# Nanobody variants against a bacterial lipocalin-like domain-containing protein

The target, a lipocalin-like domain-containing protein: MKNLLSMLLVFSFLCTIGCEDDEATTSDTVVGVWNMISITILSDGNTMNIDAGSDYSMVMTFNEDGTYSNQGVMDGESHSESGTWSTSGNTLTTIFDDEGETITDVWDYTLSGSSLSITITDTDEEGTFTITYNFTKG

The starting nanobody, numbered sequentially along its chain: QVQLVESGGGLVQAGGSLRLSCAASGSISSGTVVGWYRQAPGKQRELVAAILPDGSNDYADSVKGRFTLSRDNAKNTVYLQMNSLKPEDTAVYYCNVFSRRRYWGQGTQVTVSS

Structure prediction before any mutation:
Amino acid sequence: MKNLLSMLLVFSFLCTIGCEDDEATTSDTVVGVWNMISITILSDGNTMNIDAGSDYSMVMTFNEDGTYSNQGVMDGESHSESGTWSTSGNTLTTIFDDEGETITDVWDYTLSGSSLSITITDTDEEGTFTITYNFTKG
Amino acid sequence: QVQLVESGGGLVQAGGSLRLSCAASGSISSGTVVGWYRQAPGKQRELVAAILPDGSNDYADSVKGRFTLSRDNAKNTVYLQMNSLKPEDTAVYYCNVFSRRRYWGQGTQVTVSS
Repeated sequence: MKNLLSMLLVFSFLCTIGCEDDEATTSDTVVGVWNMISITILSDGNTMNIDAGSDYSMVMTFNEDGTYSNQGVMDGESHSESGTWSTSGNTLTTIFDDEGETITDVWDYTLSGSSLSITITDTDEEGTFTITYNFTKG
Repeated sequence: QVQLVESGGGLVQAGGSLRLSCAASGSISSGTVVGWYRQAPGKQRELVAAILPDGSNDYADSVKGRFTLSRDNAKNTVYLQMNSLKPEDTAVYYCNVFSRRRYWGQGTQVTVSS
């Protein structure tokens, strides 16, 4: 009867695989609450890094059910946005309704430990512009 | 759509001051980043200053301490105060708003004579 040995081997591999592959790190997914700490602007070799002040805050929440919210304070006024999110490779996509219009935003993202960076690059005849929103996990 | 109009350029002697304005028609949300660029003849356009919705800002090393950004969100306007101007500050100055892509104004000429 090989069922007990098969179950032990499968349990051992599944525990190892499951602990590492399915739920090993929270840093393998954007799910969580993220606080913006700075913005980085790169334009043709010039770099500006601007720390978020007390009057400019942004908190992005990505939920396991595929919903997101973006809550912020800008010049003392509260702003919010909500919709859905998904990832594919290094691309984060958000979809929300803005006054009856569906807006789809496509971002490049980098996730490392408790750090998330969301980047847009724009290139025209004047050169390349990159803006990165830097977050830390809350 | 966003349309941008720069104003306040002109001819000034070295050591003088100018105040540039960037007024937007249409909506500049309080969440947008506004940049000032300049382009001297025969040179690449360069970013000289950027301002966040809350007034937090940064400057290129060449203008730090001489240029000051501010914004008036109620007027949909960003200002660049340029002090202690030097002949090397001579350029066309452009404002730029980033909203999913960059939107440019037509520019305003600044000429600093020695």

All structures here are computer models, and all binding outcomes are predictions drawn from them, not measurements.

## Step 1: S30→T/D54→K

What verdict would you give the binder swaps S30→T/D54→K? Very unfavourable; predicted binding drops sharply.

In the parent sequence, S30 in CDR1 has no lasting contact with the target, while D54 in CDR2 rests against target D55 and Y56. The variant has no reliable modelled placement, so its contacts cannot be read. Lysine might seem a natural partner for target D55, but it is also much longer than aspartate and may not fit. With S30→T alongside it, neither swap can be blamed alone, and both are dropped.

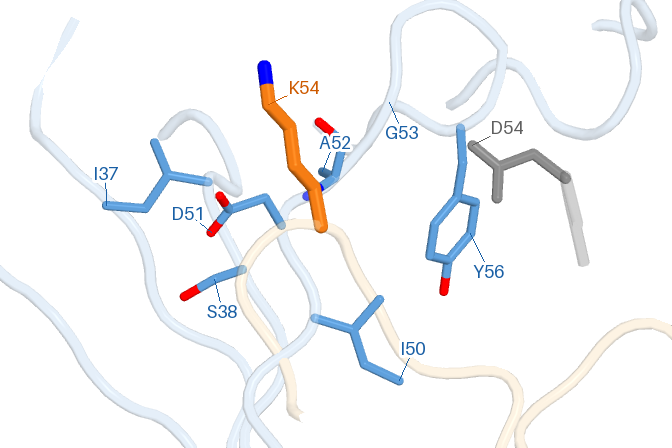
D54→K overlaid on the parent pose near target I50, D51, A52 and Y56, with the old side chain gray, the new one orange and target residues blue. Each close-up shows one of several predicted models, with close polar atoms joined by dashes; the discussion ignores those that don't recur across predictions.

## Step 2: V33→S

Does V33→S weaken the interaction between binder and target? Yes, it is predicted to weaken it greatly, and valine stays.

V33 in CDR1 leans on I131, an isoleucine in one of the target's strands. With serine, the model settles on no dependable complex. A small polar side chain covers less hydrophobic surface, and its hydroxyl gets no hydrogen bond from an isoleucine side chain, which probably explains the loss.

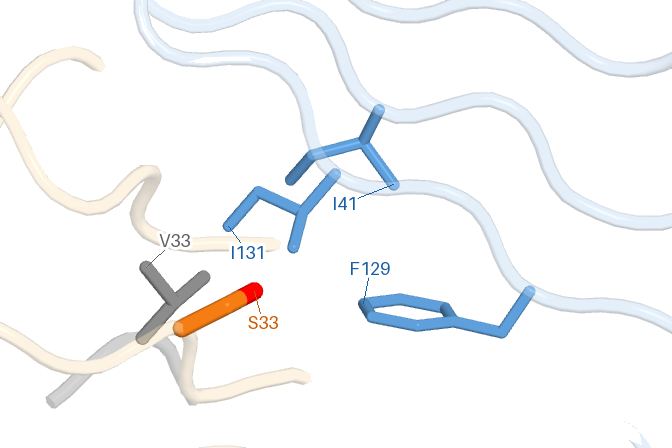
V33→S overlaid on the parent pose beside target I41, F129 and I131.

## Step 3: R100→T

Would you tell me whether the R100→T variant binds more tightly or more loosely than the parent sequence? Much more loosely, according to the prediction, so the swap is discarded.

R100 in CDR3 lies against target I103 and forms a salt bridge with target D105. Threonine has neither the reach nor the charge to do the same, a likely reason why the variant's position on the target becomes uncertain.

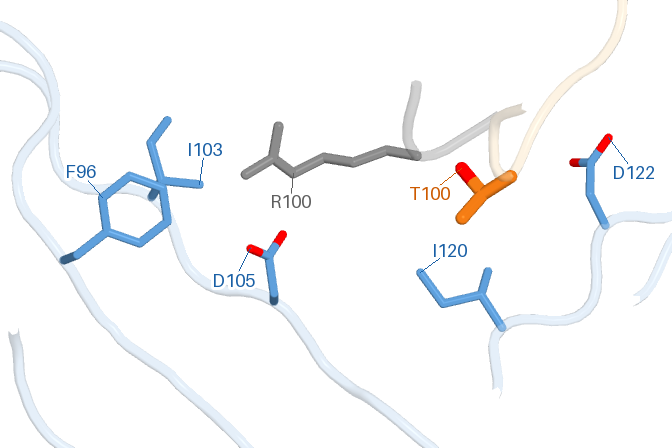
R100→T overlaid on the parent pose near target F96, I103 and D105.

## Step 4: Y59→V/R100→I

Does the Y59→V/R100→I variant outperform the parent sequence? No, it is predicted to underperform and is set aside.

Position 59 in CDR2 only grazes target M48, whether it holds tyrosine or valine. Binder I100 sits against target D105 but cannot pair with its charge. The nanobody shifts: its Q39 gains a hydrogen bond to target E126, while its R45 and R102 lose their salt bridges to target E126 and D124, respectively. The missing arginine is a plausible cause, though the swaps are not separated here.

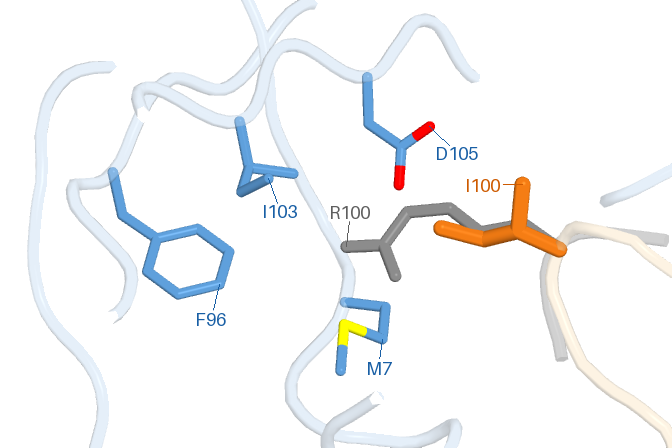
R100→I with target F96, I103 and D105.

## Step 5: F98→I

What is your verdict on F98→I? Unfavourable; computed binding goes down, and phenylalanine is retained.

F98 in CDR3 spans a hydrophobic patch formed by target I120, F129 and I131. Isoleucine keeps F129 and I131 but misses I120, and the binder's framework L47 also loses touch with target S43. Hydrophobic character alone seems insufficient here, since the broad ring covers surface that the smaller, branched side chain cannot.

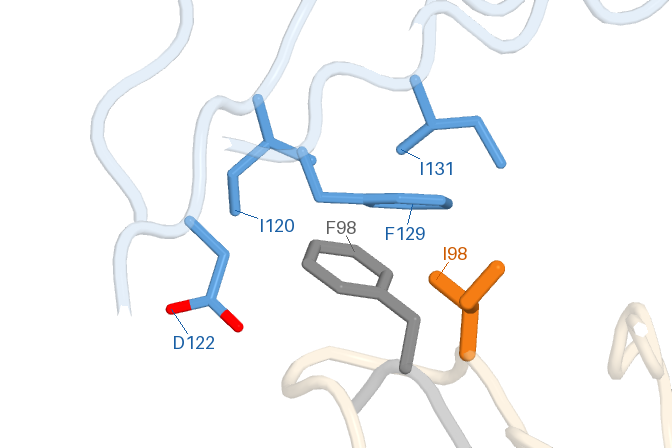
F98→I among target I120, F129 and I131.

## Step 6: S56→P/R100→K

Does S56→P/R100→K weaken the interaction? Yes, the modelled interaction is weaker, and the parent sequence stands.

At position 56 in CDR2, proline brushes target I50, D51 and G53 just as serine does. Binder K100 keeps the positive charge yet holds no stable contact, so the links to target I103 and D105 disappear. Arginine's longer reach and flat guanidinium group may matter as well as its charge, although proline's constraint on the backbone could also contribute.

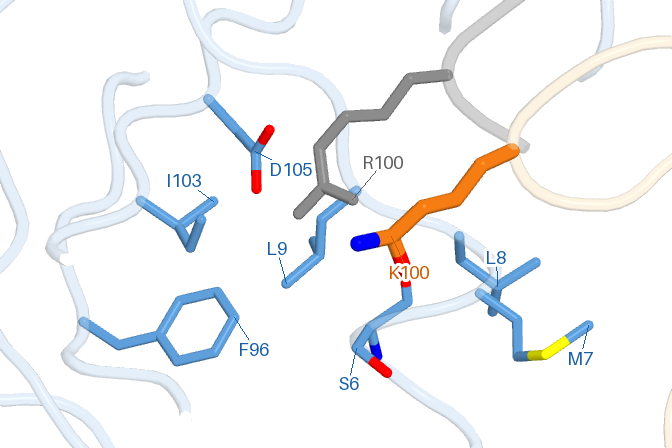
R100→K near target F96, I103 and D105.

## Step 7: R102→E

Can you say whether the R102→E variant binds more tightly or more loosely than the parent sequence? More loosely in the prediction, so arginine remains.

R102 in CDR3 forms salt bridges with target D122 and D124 and lies against target F129. It also hydrogen bonds to target D122 through backbone and to the backbone of target G127. Glutamate gives up this network and puts a negative charge beside D122. The pose moves, with binder S30 reaching target E77 and binder L52 leaving target I39 and Y56. Repulsion and the lost polar bonds probably both play a part.

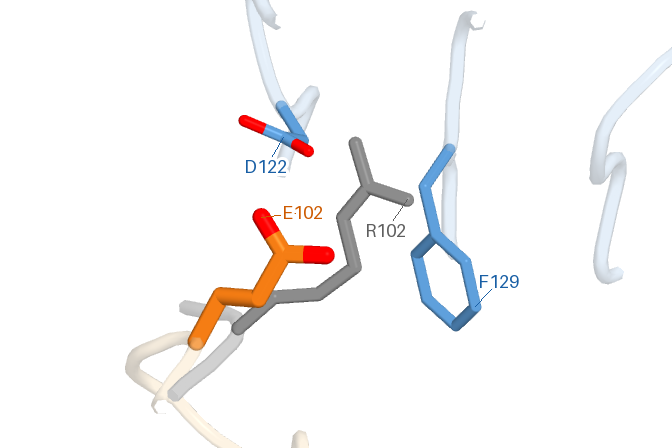
R102→E beside target D122 and F129, with the old binder overlaid on the new pose.

## Step 8: N57→L/R100→N

Does N57→L/R100→N bind better than the parent sequence? No, it is expected to bind less well, and neither swap is kept.

N57 in CDR2 skims target I50, whereas leucine makes no persistent contact. Binder N100 hydrogen bonds to target D105 and touches target W107, but the nanobody shifts, and its L52 again leaves target I39 and Y56. A short, neutral amide may be a poor substitute for the salt bridge, though the effect of N57→L is not isolated.

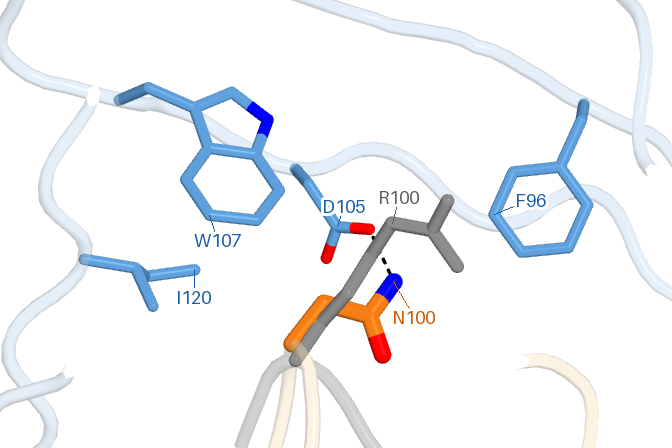
R100→N near target F96, D105 and W107, with the old binder overlaid on the new pose.

## Step 9: A50→N/R100→Q

How would you judge A50→N/R100→Q? Strongly unfavourable; predicted binding falls a long way, and the pair is dropped.

A50 in CDR2 sits at the edge of contact with the hydrophobic target residues I41, M48 and I50. Asparagine would bring a larger, polar group to that spot, while glutamine removes the charge that binder R100 offers target D105. Either could hurt, and no trustworthy model of the complex emerges to distinguish them.

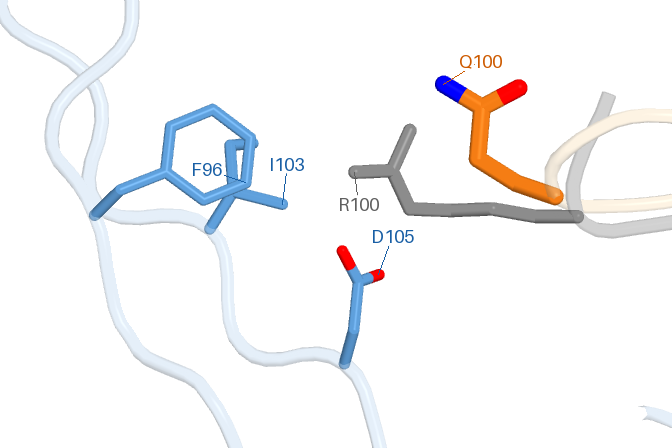
R100→Q overlaid on the parent pose near target F96, I103 and D105.

## Step 10: G31→N/D54→S

Does G31→N/D54→S weaken the interaction? No, the predicted interaction tightens, and this variant becomes the parent sequence.

G31 in CDR1 has no regular partner, while asparagine lightly meets target Y56, M74 and H79. Binder S54 keeps the contacts with target D55 and Y56 and adds a hydrogen bond to the backbone of target A52. Elsewhere, binder S56 bonds to the backbone of target D51, binder Y37 meets target S43, and binder F98 reaches target I41. Binder R102 loses its salt bridge to target D122.

A small, neutral serine plausibly suits this acidic loop better than a repelled aspartate or the long lysine of step 1. The credit, however, belongs to the two swaps together.

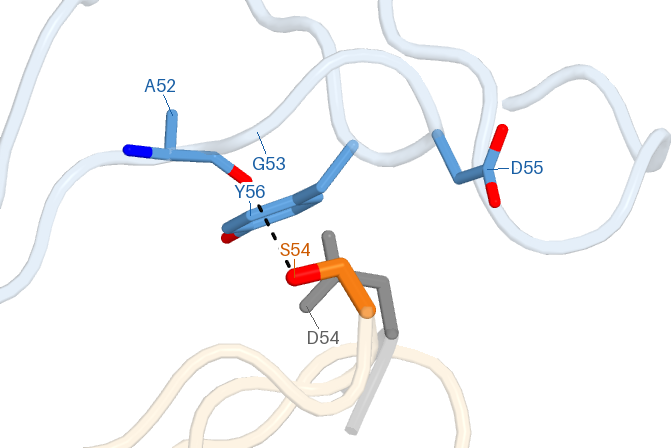
D54→S beside target A52, G53, D55 and Y56.

## Step 11: V33→I

Would you tell me whether V33→I makes the binder hold more tightly or more loosely than the parent sequence? More tightly, by prediction, and the swap joins G31→N/D54→S in the parent sequence.

After step 10, binder V33 makes only glancing contact with target I39, I41 and I131. Isoleucine is one carbon larger and settles against I39. Together with the serine of step 2, this suggests that the site rewards a hydrophobic side chain long enough to close the gap.

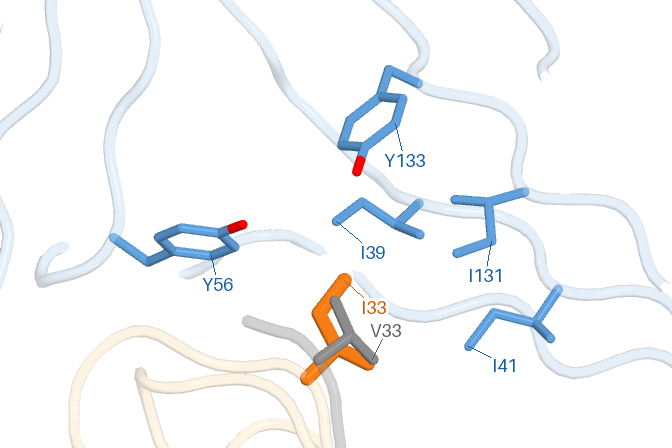
V33→I among target I39, I41, I131 and Y133.

## Step 12: S56→Y/R101→F

Does the S56→Y/R101→F variant outperform the parent sequence? No, its computed binding is far poorer, and it is set aside.

Binder Y56 lies against target G53 but lacks the hydrogen bond that serine makes to the backbone of target D51. Position 101 in CDR3 remains on the fringe of target D122 and F129 with either side chain. The lost bond may matter, as may removing a positive charge near an acidic surface, but the contacts do not settle why the drop is so large.

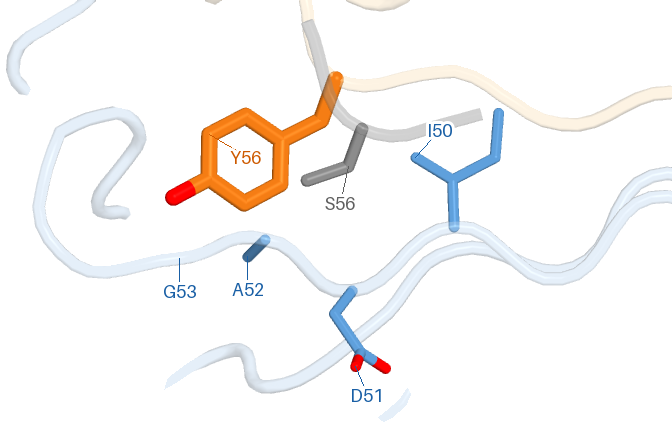
S56→Y beside target I50, D51, A52 and G53.

## Step 13: L52→Y/P53→L

What verdict would you give L52→Y/P53→L? Very unfavourable; expected binding goes down steeply, and the parent sequence is unchanged.

In CDR2, L52 nestles against target I39, I50 and Y56, and P53 also rests on Y56. The variant cannot be placed on the target with confidence. Tyrosine may crowd the space that leucine fills, and replacing proline may loosen the loop, but these effects cannot be told apart.

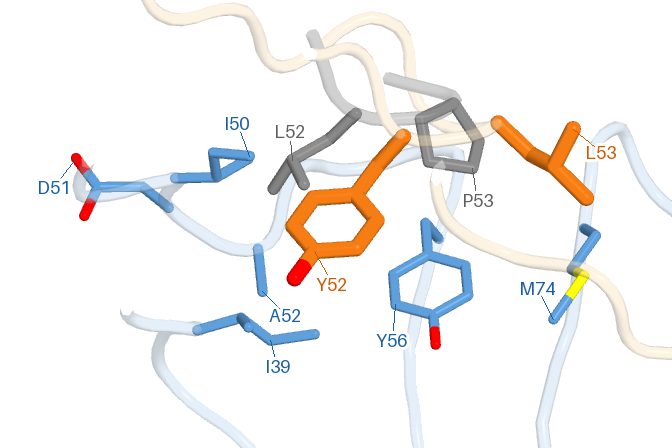
L52→Y/P53→L with target I39, I50, Y56 and M74.

## Step 14: S99→F

Does S99→F weaken the interaction? Yes, the prediction is for a much weaker one, so serine stays.

S99 in CDR3 just brushes target F129 and I131, and phenylalanine finds no steady partner. Binder F98 gains contact with target I120, and binder R100 forms a salt bridge with target E81. Meanwhile binder N31, Y37 and A50 lose their interactions with target M74, S43 and M48, respectively. The ring seems to disturb the wider fit while adding nothing of its own.

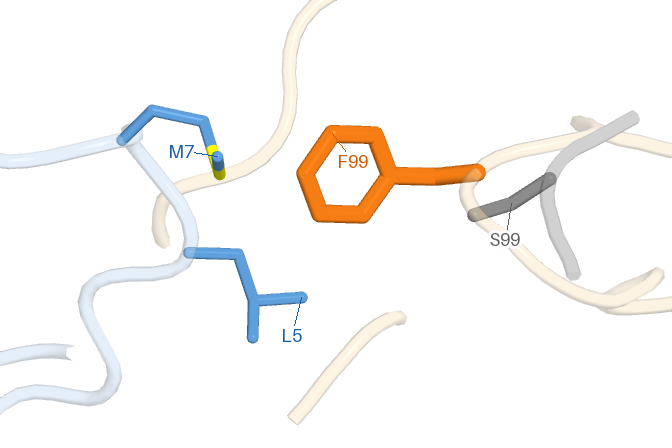
S99→F with target L5 and M7.

## Step 15: L52→M/P53→I

Can you say whether L52→M/P53→I binds more tightly or more loosely than the parent sequence? Far more loosely in the model, and the pair is not kept.

Binder M52 preserves leucine's contacts with target I39, I50 and Y56, but binder I53 leaves Y56 and only grazes target D75. Binder I33 gains target I41 and I131, while binder A50, D58 and F98 lose target M48, I50 and I41, respectively. This step and step 13 both remove proline, which hints that its rigid ring shapes CDR2, though it is never changed alone.

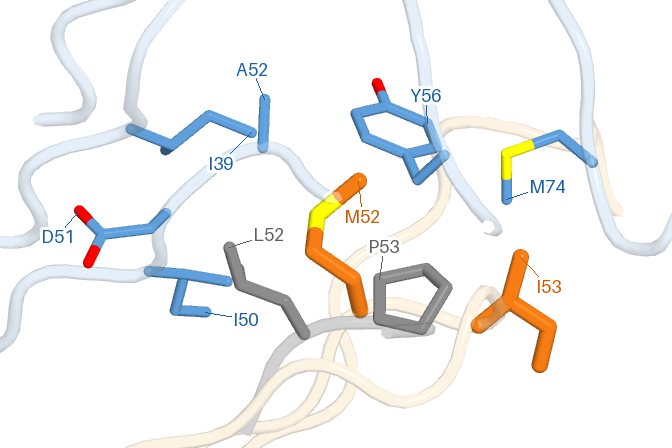
L52→M/P53→I with target I39, I50, Y56 and M74.

## What the predictions favor

The best design carries G31→N/V33→I/D54→S. It is predicted to bind far better than the starting nanobody, with a confidently modelled interface.

Its sequence: QVQLVESGGGLVQAGGSLRLSCAASGSISSNTIVGWYRQAPGKQRELVAAILPSGSNDYADSVKGRFTLSRDNAKNTVYLQMNSLKPEDTAVYYCNVFSRRRYWGQGTQVTVSS

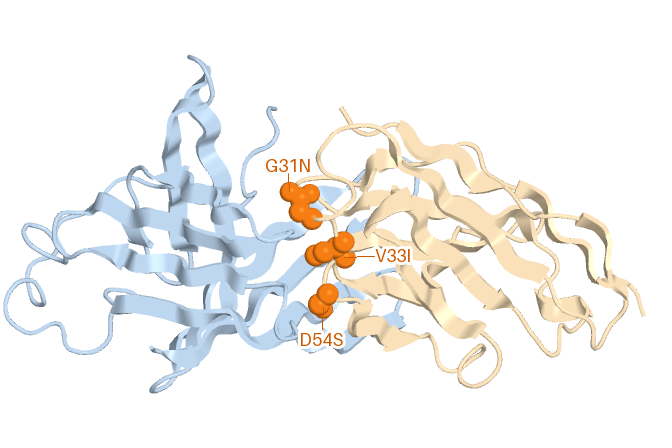
The final complex, with the target pale blue, the binder pale orange and the side chains that differ from the start as orange spheres.

The predictions favor well-fitted hydrophobic side chains over the target's strands. Binder I33 meets target I39, and an aromatic F98 covers target I41, F129 and I131. Binder L52 rests on target I39, I50 and Y56, with P53 beside it on Y56 and N31 on target M74. Binder L47, A50 and D58 gather around target M48.

Along the target's D51–A52 stretch, the models favor small hydrogen-bonding side chains, with binder S54 and S56 each bonding to backbone. Facing the other acidic sites they favor arginine: binder R100 pairs with target D105, and R102 with target D124. The framework contributes too, through R45 to target E126, W104 to target D124 and Y37 to target S43, although these positions are untested.

The clearest predicted liabilities in the binder are serine at 33, isoleucine at 98, phenylalanine at 99, threonine at 100 and glutamate at 102. Every variant lacking R100 fares worse, even the one with lysine. Paired swaps give less certain warnings against lysine at 54, proline or tyrosine at 56, and replacing L52 and P53.